Fitting a minibinder to a Clostridium NIPSNAP protein

This site on a NIPSNAP protein from Clostridium poses a problem of mixed chemistry. Its mostly helical surface sets methionine, isoleucine, leucine and alanine among charged and polar residues, so a binder has to cover nonpolar atoms without leaving the neighboring charges deprived of water or a partner.

Target sequence: MFQLRTYTLASEEAAKIYLDIHWARHLKSLSKYGIKVHGVFLAKETNLAQVVALVSYEEGASISEVNAAYMKSPDLRADMEGFNIEDIISVDEILLEEAKYFQMEDDSRK

Starting binder, 67 residues: LEEARRANDEIVRRSKASGNPEAKLTVFQAKYVFREIEKNEGDPKTVKRLKKIFFEFYDDARKELDQ

The predicted pose of the binder on its target:
Amino acid sequence: MFQLRTYTLASEEAAKIYLDIHWARHLKSLSKYGIKVHGVFLAKETNLAQVVALVSYEEGASISEVNAAYMKSPDLRADMEGFNIEDIISVDEILLEEAKYFQMEDDSRK
Amino acid sequence: LEEARRANDEIVRRSKASGNPEAKLTVFQAKYVFREIEKNEGDPKTVKRLKKIFFEFYDDARKELDQ
Repeated sequence: MFQLRTYTLASEEAAKIYLDIHWARHLKSLSKYGIKVHGVFLAKETNLAQVVALVSYEEGASISEVNAAYMKSPDLRADMEGFNIEDIISVDEILLEEAKYFQMEDDSRK
Repeated sequence: LEEARRANDEIVRRSKASGNPEAKLTVFQAKYVFREIEKNEGDPKTVKRLKKIFFEFYDDARKELDQ
């Protein structure tokens, strides 16, 4: 199951910090929760400062419960340490279905 | 669920007036779980579990905001 996550940040500087520091930490921690990260991006040529992440969850997983477990975890605090949480203006999530003619590789490493 | 929504609206509003970073993080966590409740309104079992988690964050947030 794939999900597109769009984080709207208060400034371009906040977006770069979130991408460069905190998403690097997410890459290390999210695999414990069965979340594979396929790409994380800084949005360009928009009026908004946004970080976009494409993730997937294990088959049969409850996306809501997986994210709630992460939210309760010490990993969340460690990942977000030093970041001003108010700089995250919104988080938008879209559940995605892969096109039948193209499937991403199932190997989430390297 | 109207009870969770009212609780969420309260702590979000109070967080904007607060200068406490710990409370702001706890409110962010609560707000996120509340959105997960809304996504699962057709599944009472999941809603029950998520509400428990939400109200734990809500209680923590209120405590921190009262400081």

All structures and binding effects here were predicted by computation, not measured. Each variant was built on the current lead, the best design up to that point. Residues belong to the binder unless identified as the target's.

The first variant, Thr26→Ile in helix 2, left the calculation indifferent. Threonine only grazed target Arg77, and the more hydrophobic isoleucine did no more. The starting design remained the current lead.

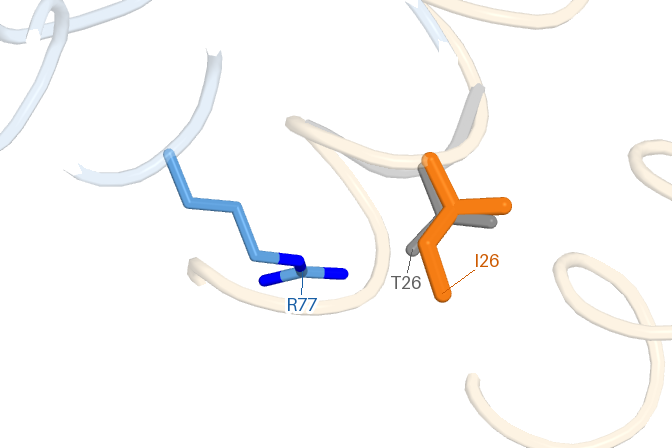
Thr26→Ile beside target Arg77, with the old side chain gray, the new one orange and target residues blue. Here and below, any dashes link polar atoms that lie close in one sampled model; the description keeps to bonds found in a majority of the models.

Thr26→Ile together with Gln29→Ser, also in helix 2, was favored by the calculation. Gln29 had touched target Met71 and Leu76 and hydrogen-bonded to that methionine's backbone, whereas serine only rested against the methionine. In helix 3, however, Arg49 gained packing against target Glu65, and Ile53 against target Ala68. Since Ile26 alone had been neutral, serine was the likely cause, perhaps because a shorter side chain let the helices settle better. Both changes entered the current lead.

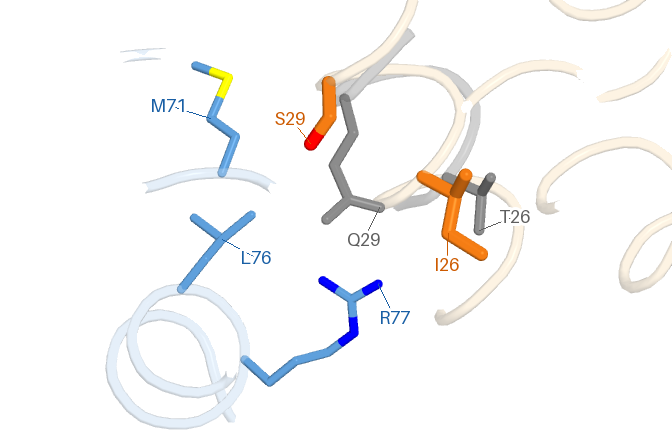
Gln29→Ser and Thr26→Ile with target Met71, Leu76 and Arg77.

Lys24→Ile with Lys39→Leu was strongly disfavored. These lysines, toward opposite ends of helix 2, had formed salt bridges with target Glu86 and Glu93, respectively. The variant could not be placed reliably on the target. Offering hydrocarbon to carboxylates was a plausible cause, but neither change could be blamed individually.

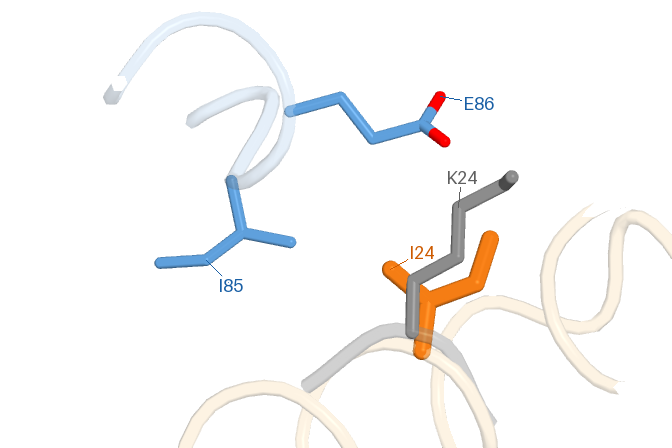
Lys24→Ile with target Ile85 and Glu86.

Arg35→Ser in helix 2 made no appreciable difference and was not kept. Arginine had hydrogen-bonded to the backbone of target Val91, while serine found no lasting partner, so that bond appeared dispensable.

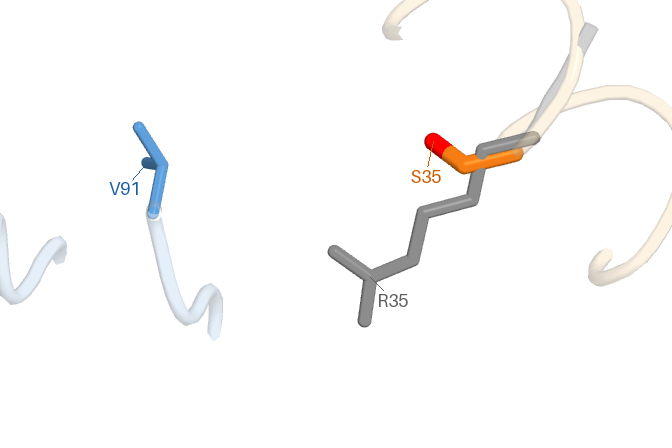
Arg35→Ser beside target Val91.

When Tyr32→Phe in helix 2 was paired with Glu56→Leu in helix 3, the calculation heavily disfavored the result. Phenylalanine preserved the ring's contacts with target Asn67 and Met71, but leucine lost the salt bridge to target Lys72 and scarcely reached it. That lost charge pair was the visible suspect. The tyrosine hydroxyl may also have mattered: it had bonded to target Arg5 and Glu93 in the starting model, though not in the current lead.

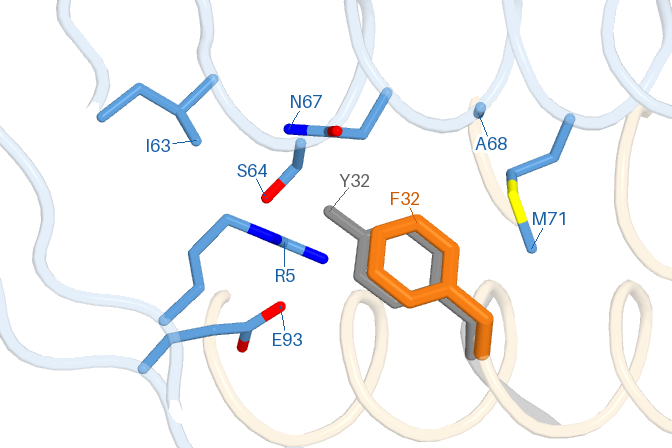
Tyr32→Phe among target Arg5, Asn67, Met71 and Glu93.

Phe28→Leu combined with Glu56→Arg was strongly disfavored, and no dependable complex emerged. Phe28, in helix 2, had lain against target Ile85 and Ile88, and Glu56 had paired with target Lys72. A smaller hydrophobic group, a positive charge facing that lysine, or both could have been responsible.

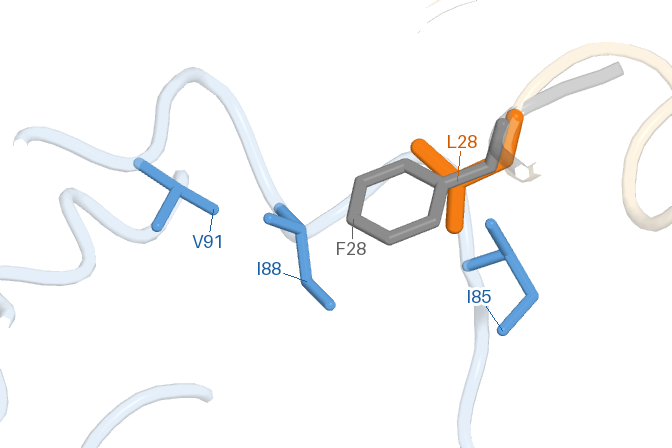
Phe28→Leu with target Ile85, Ile88 and Val91.

Leu50→Met in helix 3 came out about level with the current lead. Both side chains leaned on target Ser64, suggesting that a similarly sized nonpolar residue could do the same job. Leucine stayed.

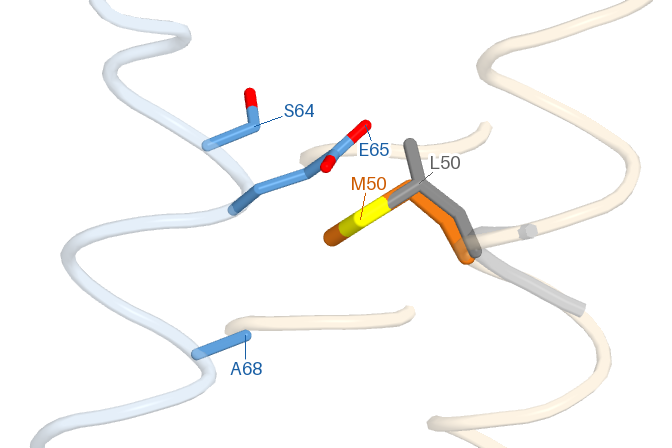
Leu50→Met with target Ser64, Glu65 and Ala68.

Phe28→Leu was then tried alone and was disfavored by a wide margin. Leucine still met target Ile85 but no longer reached target Ile88. Hydrophobicity alone was evidently insufficient, and the broad aromatic ring probably served to span both isoleucines. This change could by itself have explained the earlier result with Arg56, leaving the cost of that charge reversal unknown.

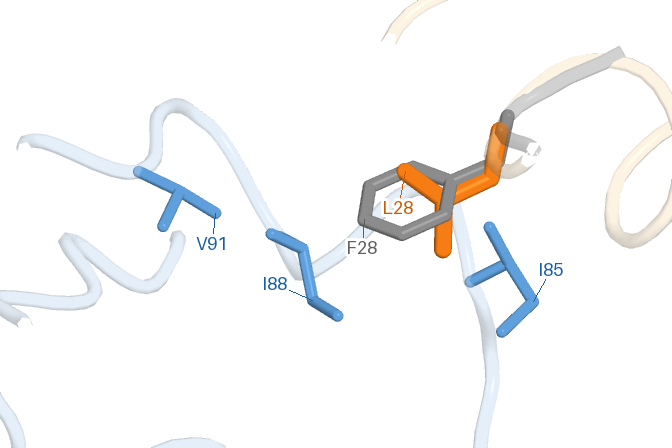
Phe28→Leu beside target Ile85, Ile88 and Val91.

The variant carrying Phe28→Met and Ser29→Trp was sharply disfavored. It yielded no trustworthy arrangement from which to read new contacts. Flexible methionine may have replaced the ring poorly against target Ile85 and Ile88, while tryptophan may have crowded target Met71, where serine had fitted.

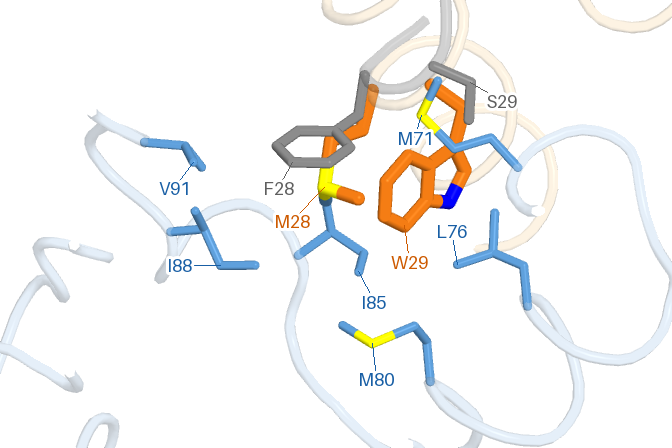
Phe28→Met and Ser29→Trp with target Met71, Leu76, Ile85 and Ile88.

Next came Asn8→Leu in helix 1 and Glu22→Asn in helix 2, which the calculation favored. Position 8 had no persistent target contact in either form, and Asn22 gave up glutamate's salt bridge to target Arg77, now only brushing it. Elsewhere, Ile26 settled against that arginine, Ser29 hydrogen-bonded to the backbone of target Met71, and Val33 met target Ala68, although Phe57 left target Met71. A better seating of helix 2 may have outweighed the lost bridge. The changes were not separated, and both were carried forward.

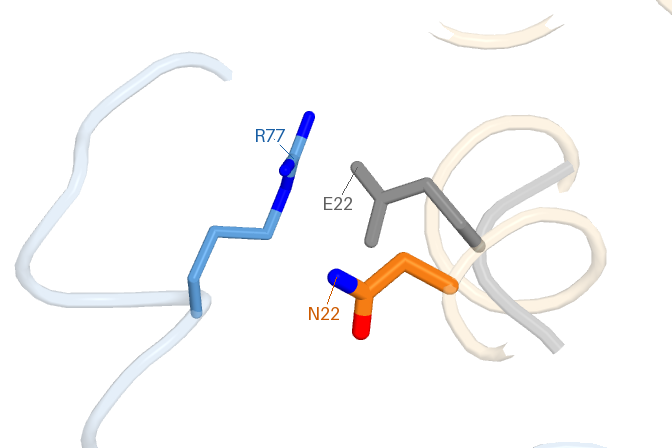
Glu22→Asn beside target Arg77.

Leu50→Thr and Glu64→Pro, both in helix 3, were together strongly disfavored. Leucine had covered target Ser64 and Glu65, which the shorter threonine hardly reached. Proline removed a salt bridge from binder Glu64 to target Arg77, and Ile26 also lost its contact with that arginine. Because proline lacks a backbone amide hydrogen, it may additionally have disturbed the end of the helix.

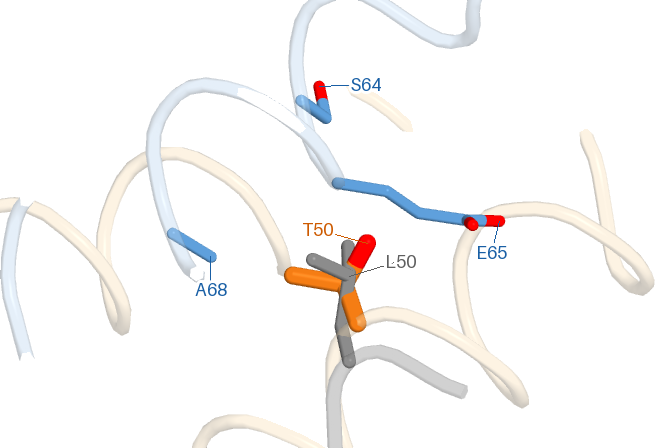
Leu50→Thr with target Ser64, Glu65 and Ala68.

Val33→Ala with Glu36→Met, in helix 2, was disfavored. Alanine fell short of target Ala68. Methionine stayed against target Ser64 and removed a negative charge near target Glu93, but sacrificed the hydrogen bond to that serine. Tyr32 gained packing with target Glu93 while losing its bond to target Arg5, and Ile26 parted from target Arg77. Any relief of repulsion apparently failed to repay these losses.

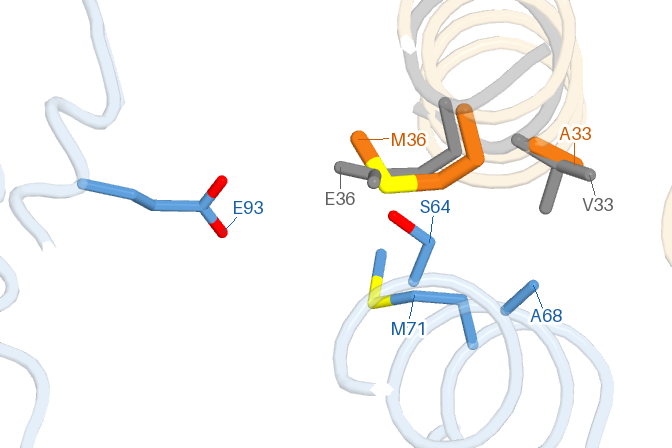
Glu36→Met and Val33→Ala with target Ser64, Ala68, Met71 and Glu93.

Combining Phe28→Met with Thr46→Tyr gave a heavily disfavored variant. In helix 3, where threonine had only skimmed the surface, tyrosine lay against target Ser62, Ser64 and Glu65 and hydrogen-bonded to both serines. Met28, however, kept target Ile85 while losing target Met71 and Ile88. Tyr32 also lost its bonds to target Arg5 and Glu93, and Ile26 its contact with target Arg77. Given the leucine result, the missing ring at position 28 was the likelier cause, although Tyr46 could also have shifted the binder.

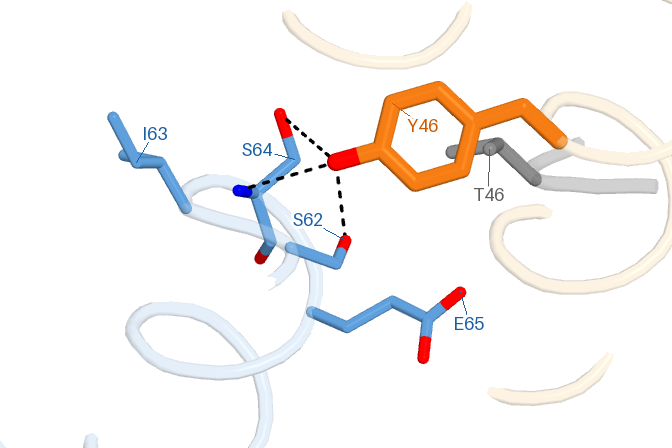
Thr46→Tyr with target Ser62, Ile63, Ser64 and Glu65.

Phe28→Arg with Glu64→Val was strongly disfavored by the calculation, which found no convincing bound position. Arginine brought a charge to the position facing target Met71, Ile85 and Ile88, presumably a poor match, and valine could not maintain the salt bridge to target Arg77.

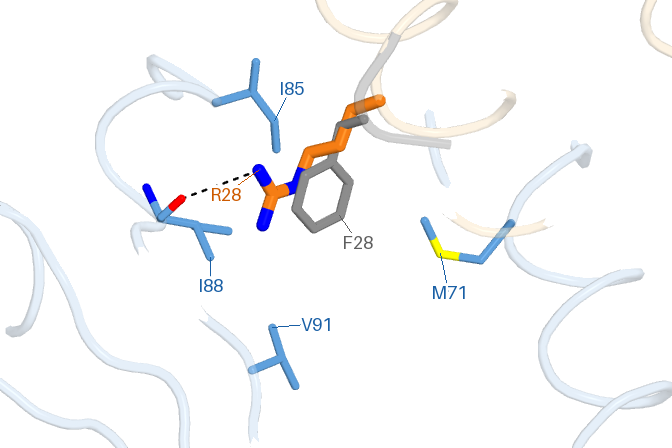
Phe28→Arg with target Met71, Ile85, Ile88 and Val91.

Asp66→Asn was essentially neutral and was not adopted. At the end of helix 3, neither the acid nor the amide engaged the target consistently.

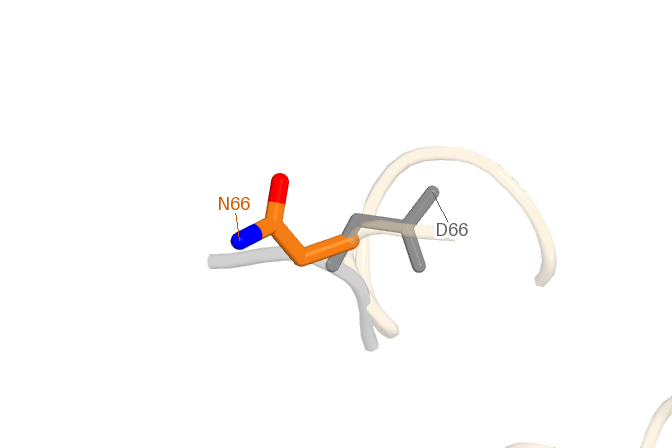
Asp66→Asn, with no target residue near enough to be drawn.

Lys39→Ser was neither favored nor disfavored, so lysine stayed. Serine abandoned the salt bridge to target Glu93 without replacing it. That bridge therefore seemed to contribute little, which shifted suspicion for the earlier double lysine result toward the change at Lys24, or toward leucine itself at position 39.

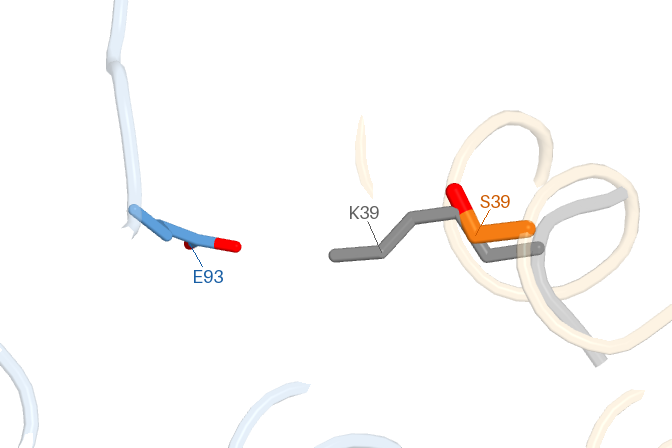
Lys39→Ser beside target Glu93.

With Asn40→Gln in helix 2 and Arg49→Lys in helix 3, the design was disfavored. Glutamine kept the hydrogen bond to target Ser64 and added packing there, while lysine still touched target Glu65 but lost the salt bridge. Farther away, Phe28 slipped from target Ile88 and Tyr32 lost its bond to target Arg5. Both changes conserved chemical class, so side-chain length and geometry probably mattered.

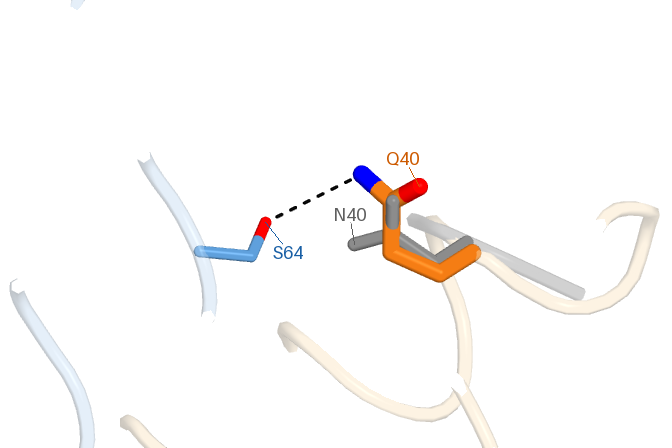
Asn40→Gln beside target Ser64.

Phe57→Leu in helix 3 was favored by the calculation and joined the current lead. Leucine rested against target Lys72 just as phenylalanine had, so the local contact did not explain the gain. Elsewhere, Tyr32 gained packing with target Glu93, and Thr46 met and hydrogen-bonded to target Glu65, while Glu64 lost its bridge to target Arg77. The smaller side chain may have allowed a useful adjustment across the interface.

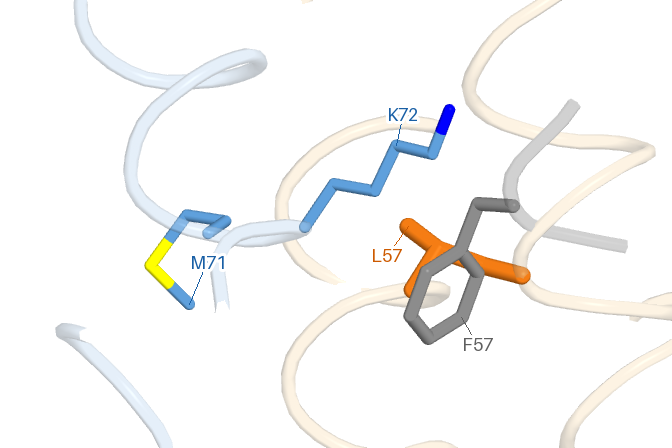
Phe57→Leu with target Met71 and Lys72.

Leu50→Lys with Ile53→Asn, both in helix 3, was disfavored by a large margin. Lysine lost leucine's packing against target Ser64 and Glu65, merely grazing the serine. Asparagine exchanged isoleucine's packing against target Ala68 and Lys72 for a hydrogen bond to that lysine. The bonds from Glu36 and Asn40 to target Ser64, and from Thr46 to target Glu65, also disappeared, suggesting that the nonpolar pair had supported the surrounding polar contacts.

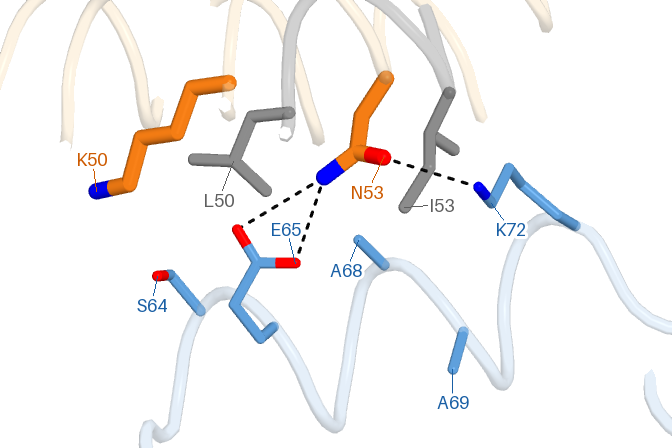
Ile53→Asn and Leu50→Lys with target Ser64, Glu65, Ala68 and Lys72.

The best design overall was thus the one carrying Asn8→Leu, Glu22→Asn, Thr26→Ile, Gln29→Ser and Phe57→Leu. It was strongly favored over the start, and its interface was predicted with confidence.

Final sequence: LEEARRALDEIVRRSKASGNPNAKLIVFSAKYVFREIEKNEGDPKTVKRLKKIFFELYDDARKELDQ

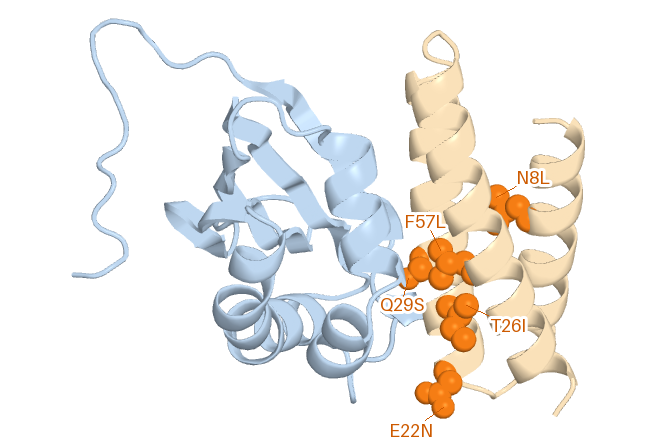
The final complex, with the target pale blue, the binder pale orange and side chains that differ from the start as orange spheres.

Against this target, the predictions favored nonpolar packing from helices 2 and 3, bordered by matched polar groups. The clearest preference was for phenylalanine at position 28, spanning target Met71, Ile85 and Ile88. Nearby, Leu25 covered target Arg77, Met80 and Ile85, and Tyr32 combined ring packing with bonds to target Arg5 and Glu93. Less bulk was favored at positions 29 and 57, as serine and leucine. Paired changes suggested keeping nonpolar residues at 33, 50 and 53, with leucine or methionine acceptable at 50.

With the same caution about paired changes, the predictions favored Lys24 opposite target Glu86, Arg49 opposite target Glu65, Glu56 opposite target Lys72, and hydrogen bonds from Glu36 and Asn40 to target Ser64. Positions 35, 39 and 66 each tolerated a small neutral polar residue. The calculation argued most firmly against replacing Phe28, and less directly against great bulk at 29, polar residues at 50 and 53, and proline in helix 3.